Mutations in a Minibinder Aimed at the Active-Site Face of a Glutaredoxin

A phenylalanine immediately before the Cys-Pro-Tyr-Cys active-site motif marks the surface studied here. It belongs to the target, a glutaredoxin from Pseudomonadota, whose sequence may be one domain of a larger protein. The binder is a helical minibinder of 94 residues. Structures and outcomes alike were computed, not measured: the effect of each mutation was inferred from how favorably a structure prediction model judged the interface. Whether any of these proteins binds in reality is unknown.

Target sequence: MAKITIYTTMFCPYCIRAKKLLKSKGQEFEEIDIGEHPRERAVMMEKAGGARTVPQIFIGDRHVGGCDDLYALERAGKLDPLLA
Starting binder sequence: GSEELEGLSNEELLRRLKEIIRRIRERFESGELSPEEMDELNEQLANVKAEVMRRSGLEEFFDYLRERYRRAESDSEMFEIMEEMREVIERKLR

Co-folded model of the target and the binder:
């Protein structure tokens, strides 16, 4: 199973939505709250090619992107292969 | 930012908090809240929270809200948590 990391903040509805999709796939994930851990925003941005916003989702070493990107993979039938 | 908030009365700070929450809800429910706008509104909200903590010391309450938020499974639950936050802050500052 690939390790999943999601960068989030409090009061982020797209973060809830992204987590809900991952949970629906039976996935466990590490959640890193960048409001609680401000230095983690810089780490997220470095790994995400400069993206500042949350959520940012990583499956293994692959940067999936944000909530819309995760859902786009699902709609295209491309998310399940990444999770296998 | 935070220097501007230090000059607000408790009433003005509460008004700012209510407007931020209303704007998040309104923009999200209309489908028009971009990740960039959400980031901006959340930064504004975090600044208000920090000023509230400076005035009133609600750190344990905010820790409790954070735990509830982490377990939230819907935007409805998120907005319920935001409303509880507003209610407690309003009582504390008045």
């Amino acid at each position: 199973m690939a390790k999943i990391t999601i960068y989030t903040t409090m009061f982020c509805p797209y973060c809830i939505r992204a987590k809900k999709l991952l949970k629906s796939k039976g996935q466990e994930f590490e959640e890193i709250d960048i409001g609680e851990h401000p230095r983690e925003r810089a780490v997220m941005m470095e790994k995400a090619g400069g993206a500042r916003t949350v959520p940012q989702i990583f499956i293994g070493d692959r940067h999936v992107g944000g909530c819309d990107d995760l859902y786009a993979l699902e709609r295209a039938g491309k998310l399940d292969p990444l999770l296998a | 930012g935070s220097e501007e908030l230090e000059g607000l009365s408790n009433e003005e700070l509460l008004r700012r908090l209510k407007e931020i929450i209303r704007r998040i809800r309104e923009r999200f429910e209309s489908g028009e809240l971009s990740p960039e706008e959400m980031d901006e509104l959340n930064e504004q909200l975090a600044n208000v929270k920090a000023e509230v903590m400076r005035r009133s010391g609600l750190e344990e309450f905010f820790d409790y809200l954070r735990e509830r938020y982490r377990r939230a499974e819907s935007d409805s639950e998120m907005f319920e948590i935001m409303e509880e936050m507003r209610e407690v802050i309003e009582r504390k500052l008045r």

In the starting model, binder helices 3, 4 and 5 surrounded target Phe11, while Phe28 on helix 2 lay against target Pro13 and Arg17. Each variant below was compared with the parent, the best design up to that point.

1. p.Met38Ile/p.Ser74Asp. If this pair was introduced into the binder, binding to the target was predicted to stay about the same, and the parent was kept. Met38, on helix 3, rested against target Pro13, and Ile38 did likewise. Ser74, in the loop before helix 5, only grazed target Ile16, as did Asp74. The likely reason is that one hydrophobic side chain replaced another at position 38, while position 74 lay at the margin.

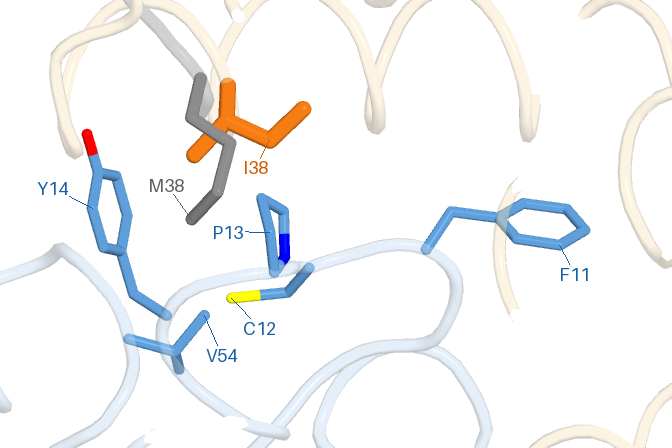
Close-up of p.Met38Ile near target residues Phe11, Cys12, Pro13, Tyr14 and Val54, with the old side chain in gray, the new one in orange and the target in blue. Here and below, any dashes link polar atoms that lie close in one sampled model; the text follows the consensus of the predictions, so the two can differ.

2. p.Asp39Pro/p.Tyr69Glu. It would seem from the prediction that this pair left affinity for the target lower, so the parent was kept. Asp39, on helix 3, had formed a salt bridge with target Arg41; Pro39 touched Val54 instead. Tyr69, on helix 4, had hydrogen bonded to the backbone of target Thr9 and Cys12 and lain against Met10, Phe11 and Ile16. Glu69 kept Met10 and Phe11 and bonded to the backbone of Phe11. Proline fits poorly within a helix, which may have contributed.

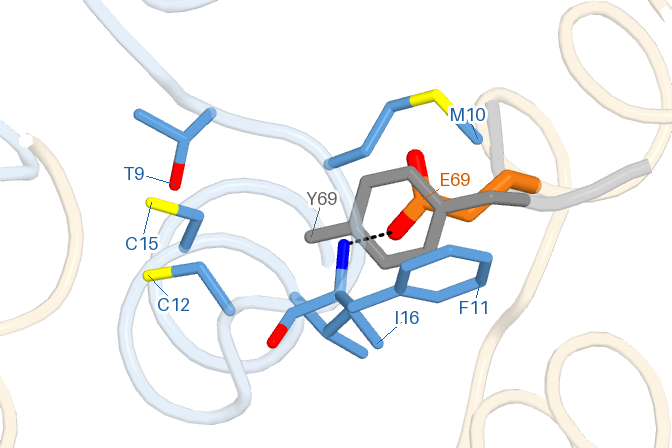
Close-up of p.Tyr69Glu with target residues Thr9, Met10, Phe11, Cys12, Cys15 and Ile16.

3. p.Tyr69Glu/p.Arg70Gln. Predicted result: no change in binding, and the parent stayed in place. Glu69 made the same contacts as in the previous variant, again without the tyrosine's reach to Ile16. Next to it on helix 4, Arg70 had scarcely met target Lys19; with Gln70, the binder's backbone hydrogen bonded to that lysine. The new bond may have offset what Tyr69 had supplied, but the pair does not separate the two effects.

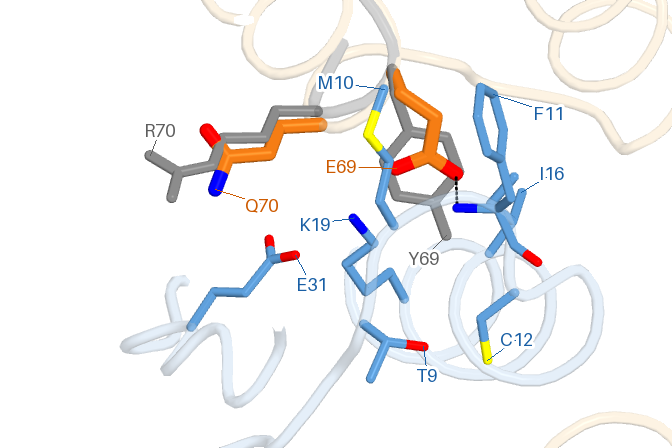
Close-up of p.Tyr69Glu/p.Arg70Gln with target residues Thr9, Met10, Phe11, Cys12, Ile16, Lys19 and Glu31.

4. p.Glu73Arg/p.Met82Phe. If this pair was introduced into the binder, binding to the target was predicted to weaken, and the parent was retained. Glu73, in the loop after helix 4, lay at the edge of target Ile16 and Lys20, and Arg73 occupied much the same place. Met82, on helix 5, rested against target Phe11, as Phe82 also did. The contacts therefore changed little. Replacing a negative charge with a positive one near Lys20 may have been unfavorable, though the share of Phe82 is unknown.

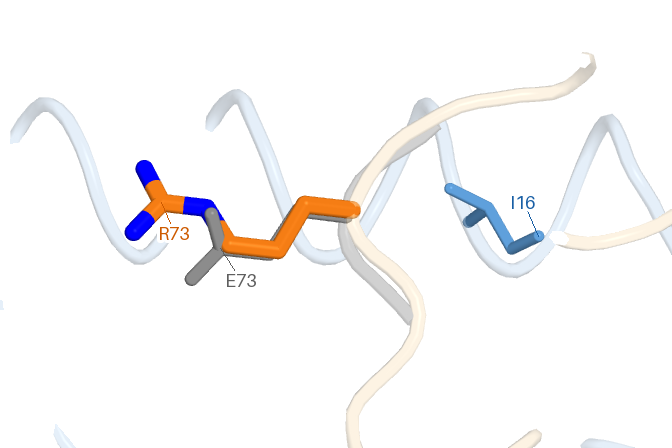
Close-up of p.Glu73Arg with target residue Ile16.

5. p.Asp39Ser/p.Asn42Val. It would seem that this pair left predicted affinity for the target where it was; the parent was unchanged. Ser39 gave up the salt bridge with target Arg41 but touched Thr53 and hydrogen bonded to the backbone of Val54. Asn42, also on helix 3, had bonded to the backbone of target Phe11, whereas Val42 lay against Thr9. The new contacts possibly made up for the lost polar ones. Losing the Arg41 salt bridge did not, in this setting, carry a visible predicted cost.

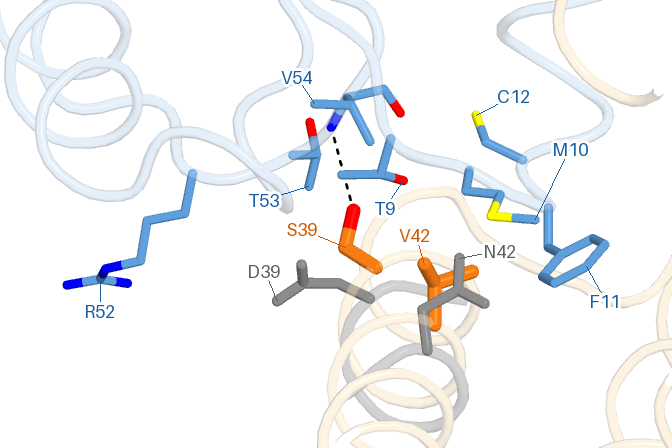
Close-up of p.Asp39Ser/p.Asn42Val with target residues Thr9, Met10, Phe11, Cys12, Arg52, Thr53 and Val54.

6. p.Arg66Lys/p.Ala72Thr. Predicted result: no change in binding, with the parent kept. Arg66, on helix 4, lay against target Glu36; Lys66 did the same and added a salt bridge with it. Ala72, in the loop after that helix, had only brushed target Ile16, while Thr72 rested against it. Because lysine and arginine are both positively charged, either could plausibly serve beside the acidic Glu36. The extra contacts brought no predicted gain.

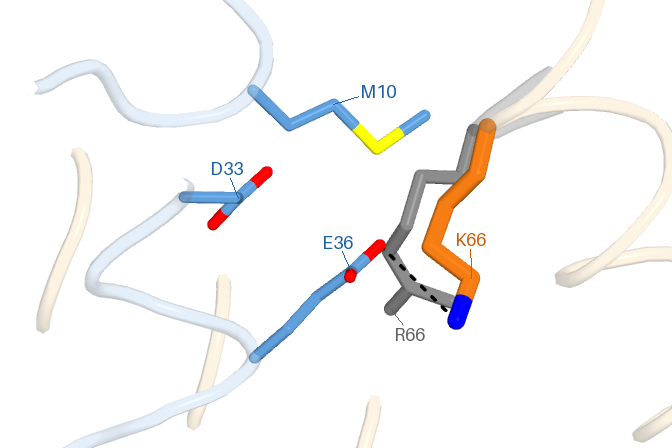
Close-up of p.Arg66Lys with target residues Met10, Asp33 and Glu36.

7. p.Leu45Tyr/p.Met78Lys. If this pair was introduced into the binder, binding to the target was predicted to weaken greatly, and the parent was kept. Leu45, on helix 3, had rested against target Phe11. Met78, on helix 5, had covered Phe11, Cys12, Pro13 and Ile16. The model could not place either replacement reliably, so there were no new contacts to interpret. A charged lysine in a largely hydrophobic pocket is a likely contributor, but Tyr45 was not tested apart from it.

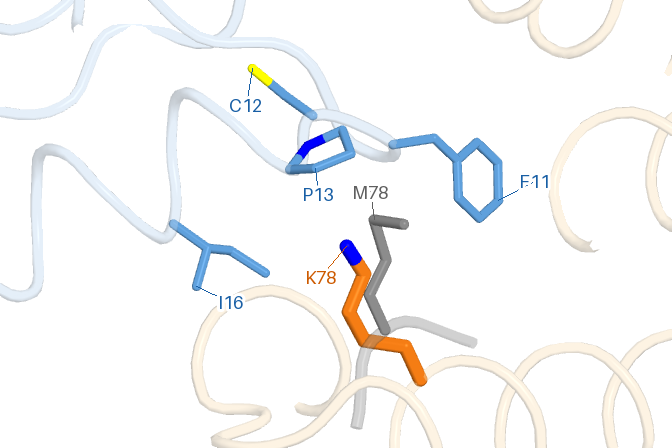
Close-up of p.Met78Lys with target residues Phe11, Cys12, Pro13 and Ile16.

8. p.Asn42Tyr/p.Glu73Leu. It would seem that this pair left predicted affinity for the target lower; the parent remained. Tyr42 exchanged the asparagine's hydrogen bond to the backbone of target Phe11 for broad contact with Thr9, Cys12, Pro13 and Val54. Leu73 reached target Lys23. More contact thus accompanied a poorer prediction. Loss of the negative charge at position 73, near Lys20, may have mattered, as it may have with Arg73, but the pair leaves this open.

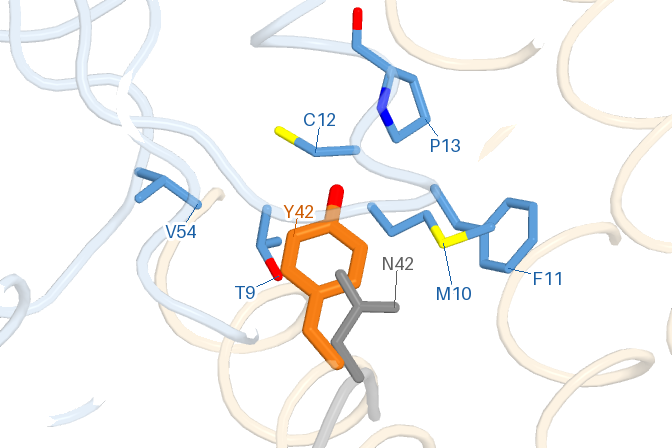
Close-up of p.Asn42Tyr with target residues Thr9, Met10, Phe11, Cys12, Pro13 and Val54.

9. p.Ala72Leu/p.Met78Phe. Predicted result: a worse binder, and the parent was kept. Phe78 touched the same four target residues as Met78, namely Phe11, Cys12, Pro13 and Ile16, and Leu72 gained contact with Ile16. Elsewhere on helix 5, however, Ile81 and Met82 lost their contacts with Phe11. That thinner cover over Phe11 may explain part of the decline. Whether Leu72 or Phe78 was responsible cannot be told.

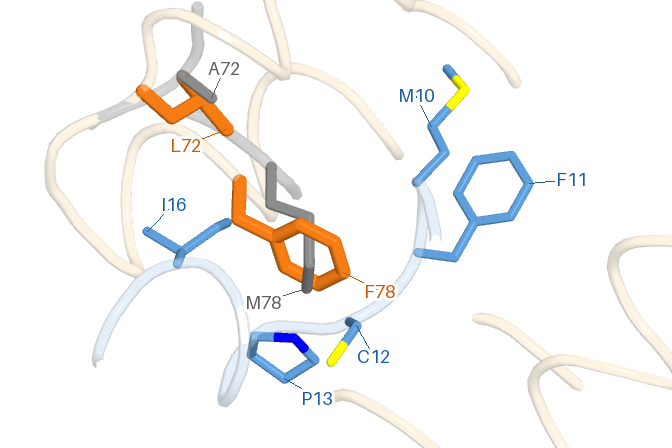
Close-up of p.Ala72Leu/p.Met78Phe with target residues Met10, Phe11, Cys12, Pro13 and Ile16.

10. p.Phe28Val/p.Ser74His. If this pair was introduced into the binder, binding to the target was predicted to stay about the same, and the parent was retained. Phe28, on helix 2, had lain against target Pro13 and Arg17; the smaller Val28 only skimmed Pro13. His74 stayed at the margin, near Ile16 and Lys20. Pro35, on helix 3, gained contact with target Tyr14, which may have compensated for the lost aromatic surface.

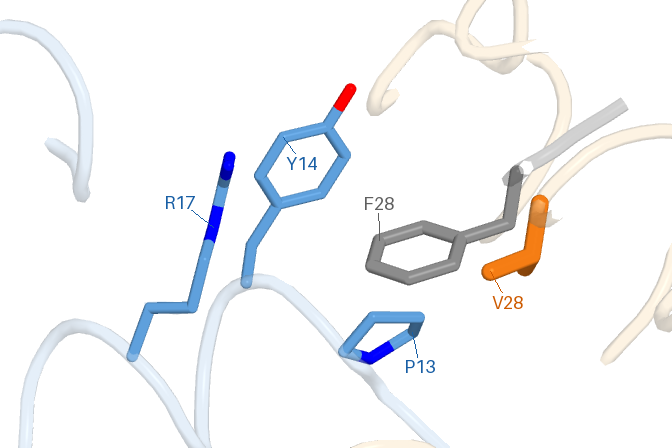
Close-up of p.Phe28Val with target residues Pro13, Tyr14 and Arg17.

11. p.Glu4Ser/p.Leu33Ile. It would seem that this pair left predicted affinity for the target lower, and the parent was kept. Residue 4, on helix 1, had no lasting contact with the target before or after. Residue 33, in the loop before helix 3, hydrogen bonded through its backbone to target Tyr14 in both forms. The listed contacts do not explain the decline. Position 33 is the nearer suspect, but the pair does not prove it.

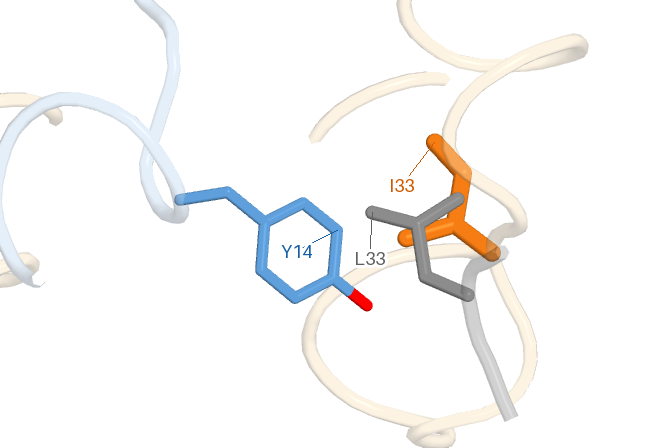
Close-up of p.Leu33Ile with target residue Tyr14.

12. p.Lys49Ile/p.Met78Leu. Predicted result: a better binder, and this variant became the new parent. Lys49, on helix 3, had barely met target Met10, whereas Ile49 rested against Phe11. Leu78 kept Phe11, Pro13 and Ile16 but gave up Cys12. Ile81 lost its contact with Phe11, and Asn42 now bonded to the backbone of Met10 instead of Phe11. An uncharged, hydrophobic side chain beside Phe11 is a plausible source of the gain, though the two mutations were not separated.

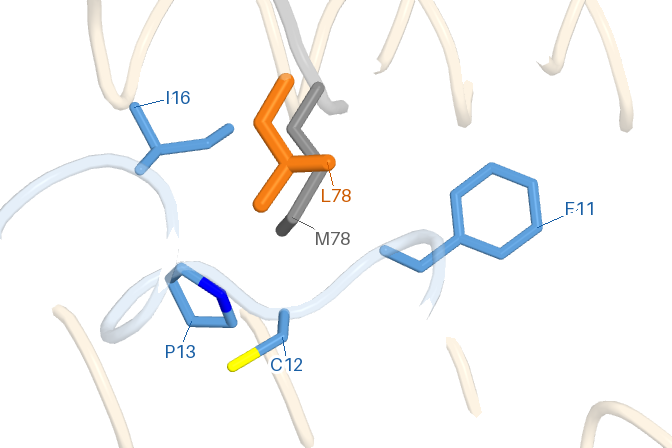
Close-up of p.Met78Leu with target residues Phe11, Cys12, Pro13 and Ile16.

13. p.Leu33Phe/p.Asn42Tyr. If this pair was introduced into the new parent, binding to the target was predicted to weaken, so that parent was kept. Leu33 had lain against target Tyr14 and hydrogen bonded to it through its backbone; Phe33 kept only the first contact. Tyr42 again spread over Thr9, Cys12, Pro13 and Val54, losing the asparagine's bond to the backbone of Met10. The contacts do not show which change mattered more.

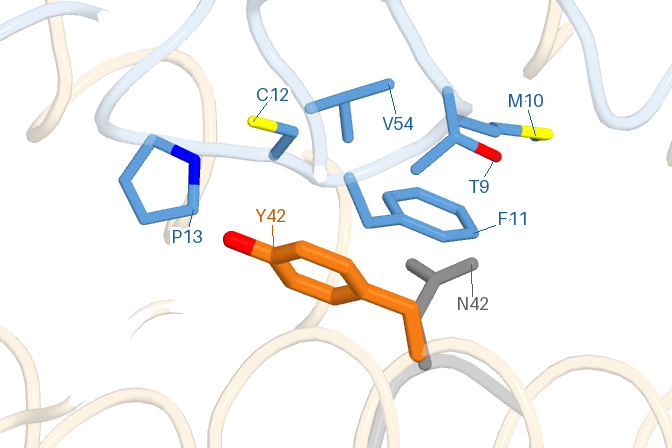
Close-up of p.Asn42Tyr with target residues Thr9, Met10, Phe11, Cys12, Pro13 and Val54.

14. p.Leu33Trp/p.Met85Trp. It would seem that this pair left predicted affinity for the target far lower; the parent was unchanged. Trp33 kept both contacts with target Tyr14 and added Pro13. Met85, on helix 5, had rested against Phe11, but Trp85 made no lasting contact with the target. Tryptophan's bulk may have been hard to accommodate there, although position 33 changed at the same time.

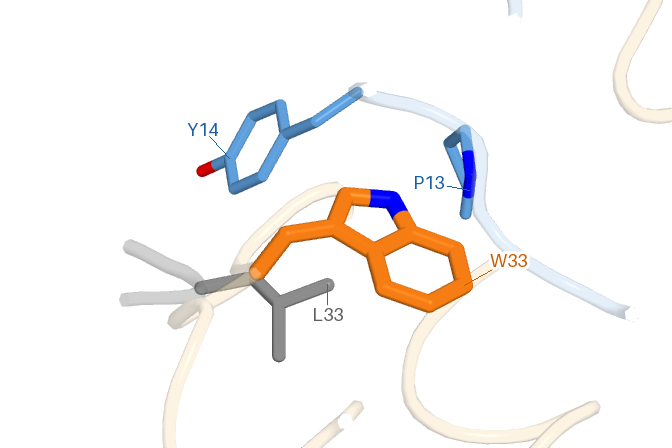
Close-up of p.Leu33Trp with target residues Pro13 and Tyr14.

15. p.Arg66Asp/p.Tyr69Ile. Predicted result: a much worse binder, and the parent was kept. Arg66 had formed a salt bridge with target Glu36; Asp66 lost it and sat near Asp33, another negative charge. Ile69 kept Met10 and Phe11 but lost Thr9, Ile16 and the hydrogen bonds to the backbone of Thr9 and Cys12. Repulsion between like charges probably contributed, alongside an unknown share from the lost tyrosine.

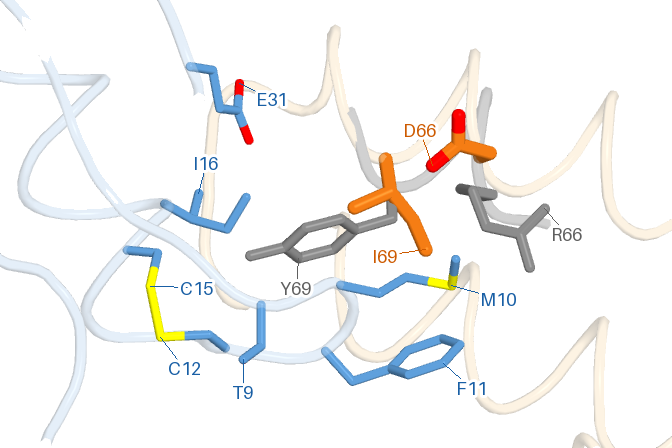
Close-up of p.Arg66Asp/p.Tyr69Ile with target residues Thr9, Met10, Phe11, Cys12, Cys15, Ile16 and Glu31.

16. p.Met53Lys/p.Asp75Glu. If this pair was introduced into the binder, binding to the target was predicted to improve, and the variant became the parent. Residue 53, on helix 3, had no lasting contact with the target in either form. Asp75, at the start of helix 5, had formed a salt bridge with target Arg17; Glu75 kept it and added one with Lys20. The longer acidic side chain is the likelier source of the gain, but Lys53 was not tested separately.

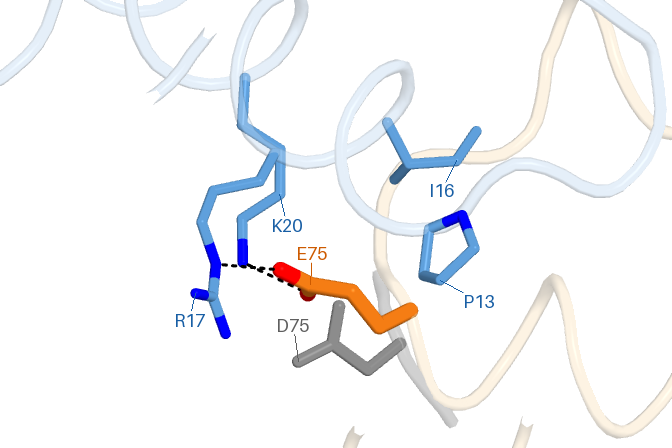
Close-up of p.Asp75Glu with target residues Pro13, Ile16, Arg17 and Lys20.

17. p.Glu75Lys/p.Leu78Ile. It would seem that this pair left predicted affinity for the target far lower, and the parent was kept. Lys75 lost both salt bridges and all lasting contact with the target. Ile78 kept Phe11 and Ile16 but gave up Cys12 and Pro13. A positive charge facing Arg17 and Lys20 would be expected to repel, while the contribution of Ile78 remains unresolved.

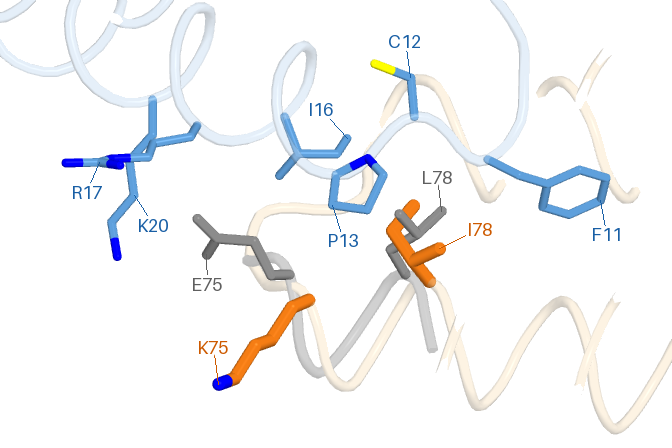
Close-up of p.Glu75Lys/p.Leu78Ile with target residues Phe11, Cys12, Pro13, Ile16, Arg17 and Lys20.

The best design was therefore the parent of the last comparison, carrying p.Lys49Ile/p.Met53Lys/p.Asp75Glu/p.Met78Leu. It was predicted to bind far better than the starting design.

Final binder sequence: GSEELEGLSNEELLRRLKEIIRRIRERFESGELSPEEMDELNEQLANVIAEVKRRSGLEEFFDYLRERYRRAESESELFEIMEEMREVIERKLR

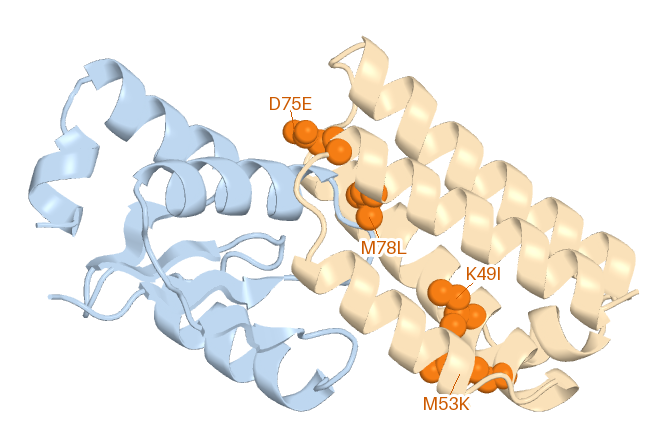
The whole final complex, with the target in pale blue, the binder in pale orange and the side chains that differ from the start as orange spheres.

The predictions favored a binder that surrounded target Phe11 with hydrophobic side chains. In the final model these were Leu45, Ile49, Leu78, Met82 and Met85. Position 78 seemed the most exacting: leucine appeared in an improved pair, while lysine, phenylalanine and isoleucine all appeared in poorer ones, each with a second mutation. Leucine was also favored at position 33, beside target Tyr14, since isoleucine, phenylalanine and tryptophan all accompanied losses.

Charge mattered around this center. The predictions favored an acidic residue at position 75, preferably glutamate, facing target Arg17 and Lys20, and a basic one at position 66, facing Glu36. Reversing either charge accompanied a large predicted loss. Keeping Glu73 also looked prudent, though less certain.

Some positions were more forgiving. Isoleucine at 38, valine at 28 and serine at 39 brought no clear predicted change, but proline at 39 accompanied a loss. Tyr69 supplied several contacts, yet glutamate there was once tolerated. At position 42, asparagine or valine looked safer than tyrosine, whose broader contact twice accompanied a weaker prediction. Added contact alone was thus a poor guide; the predictions favored hydrophobic side chains of suitable shape around Phe11 and opposite charges at its edges.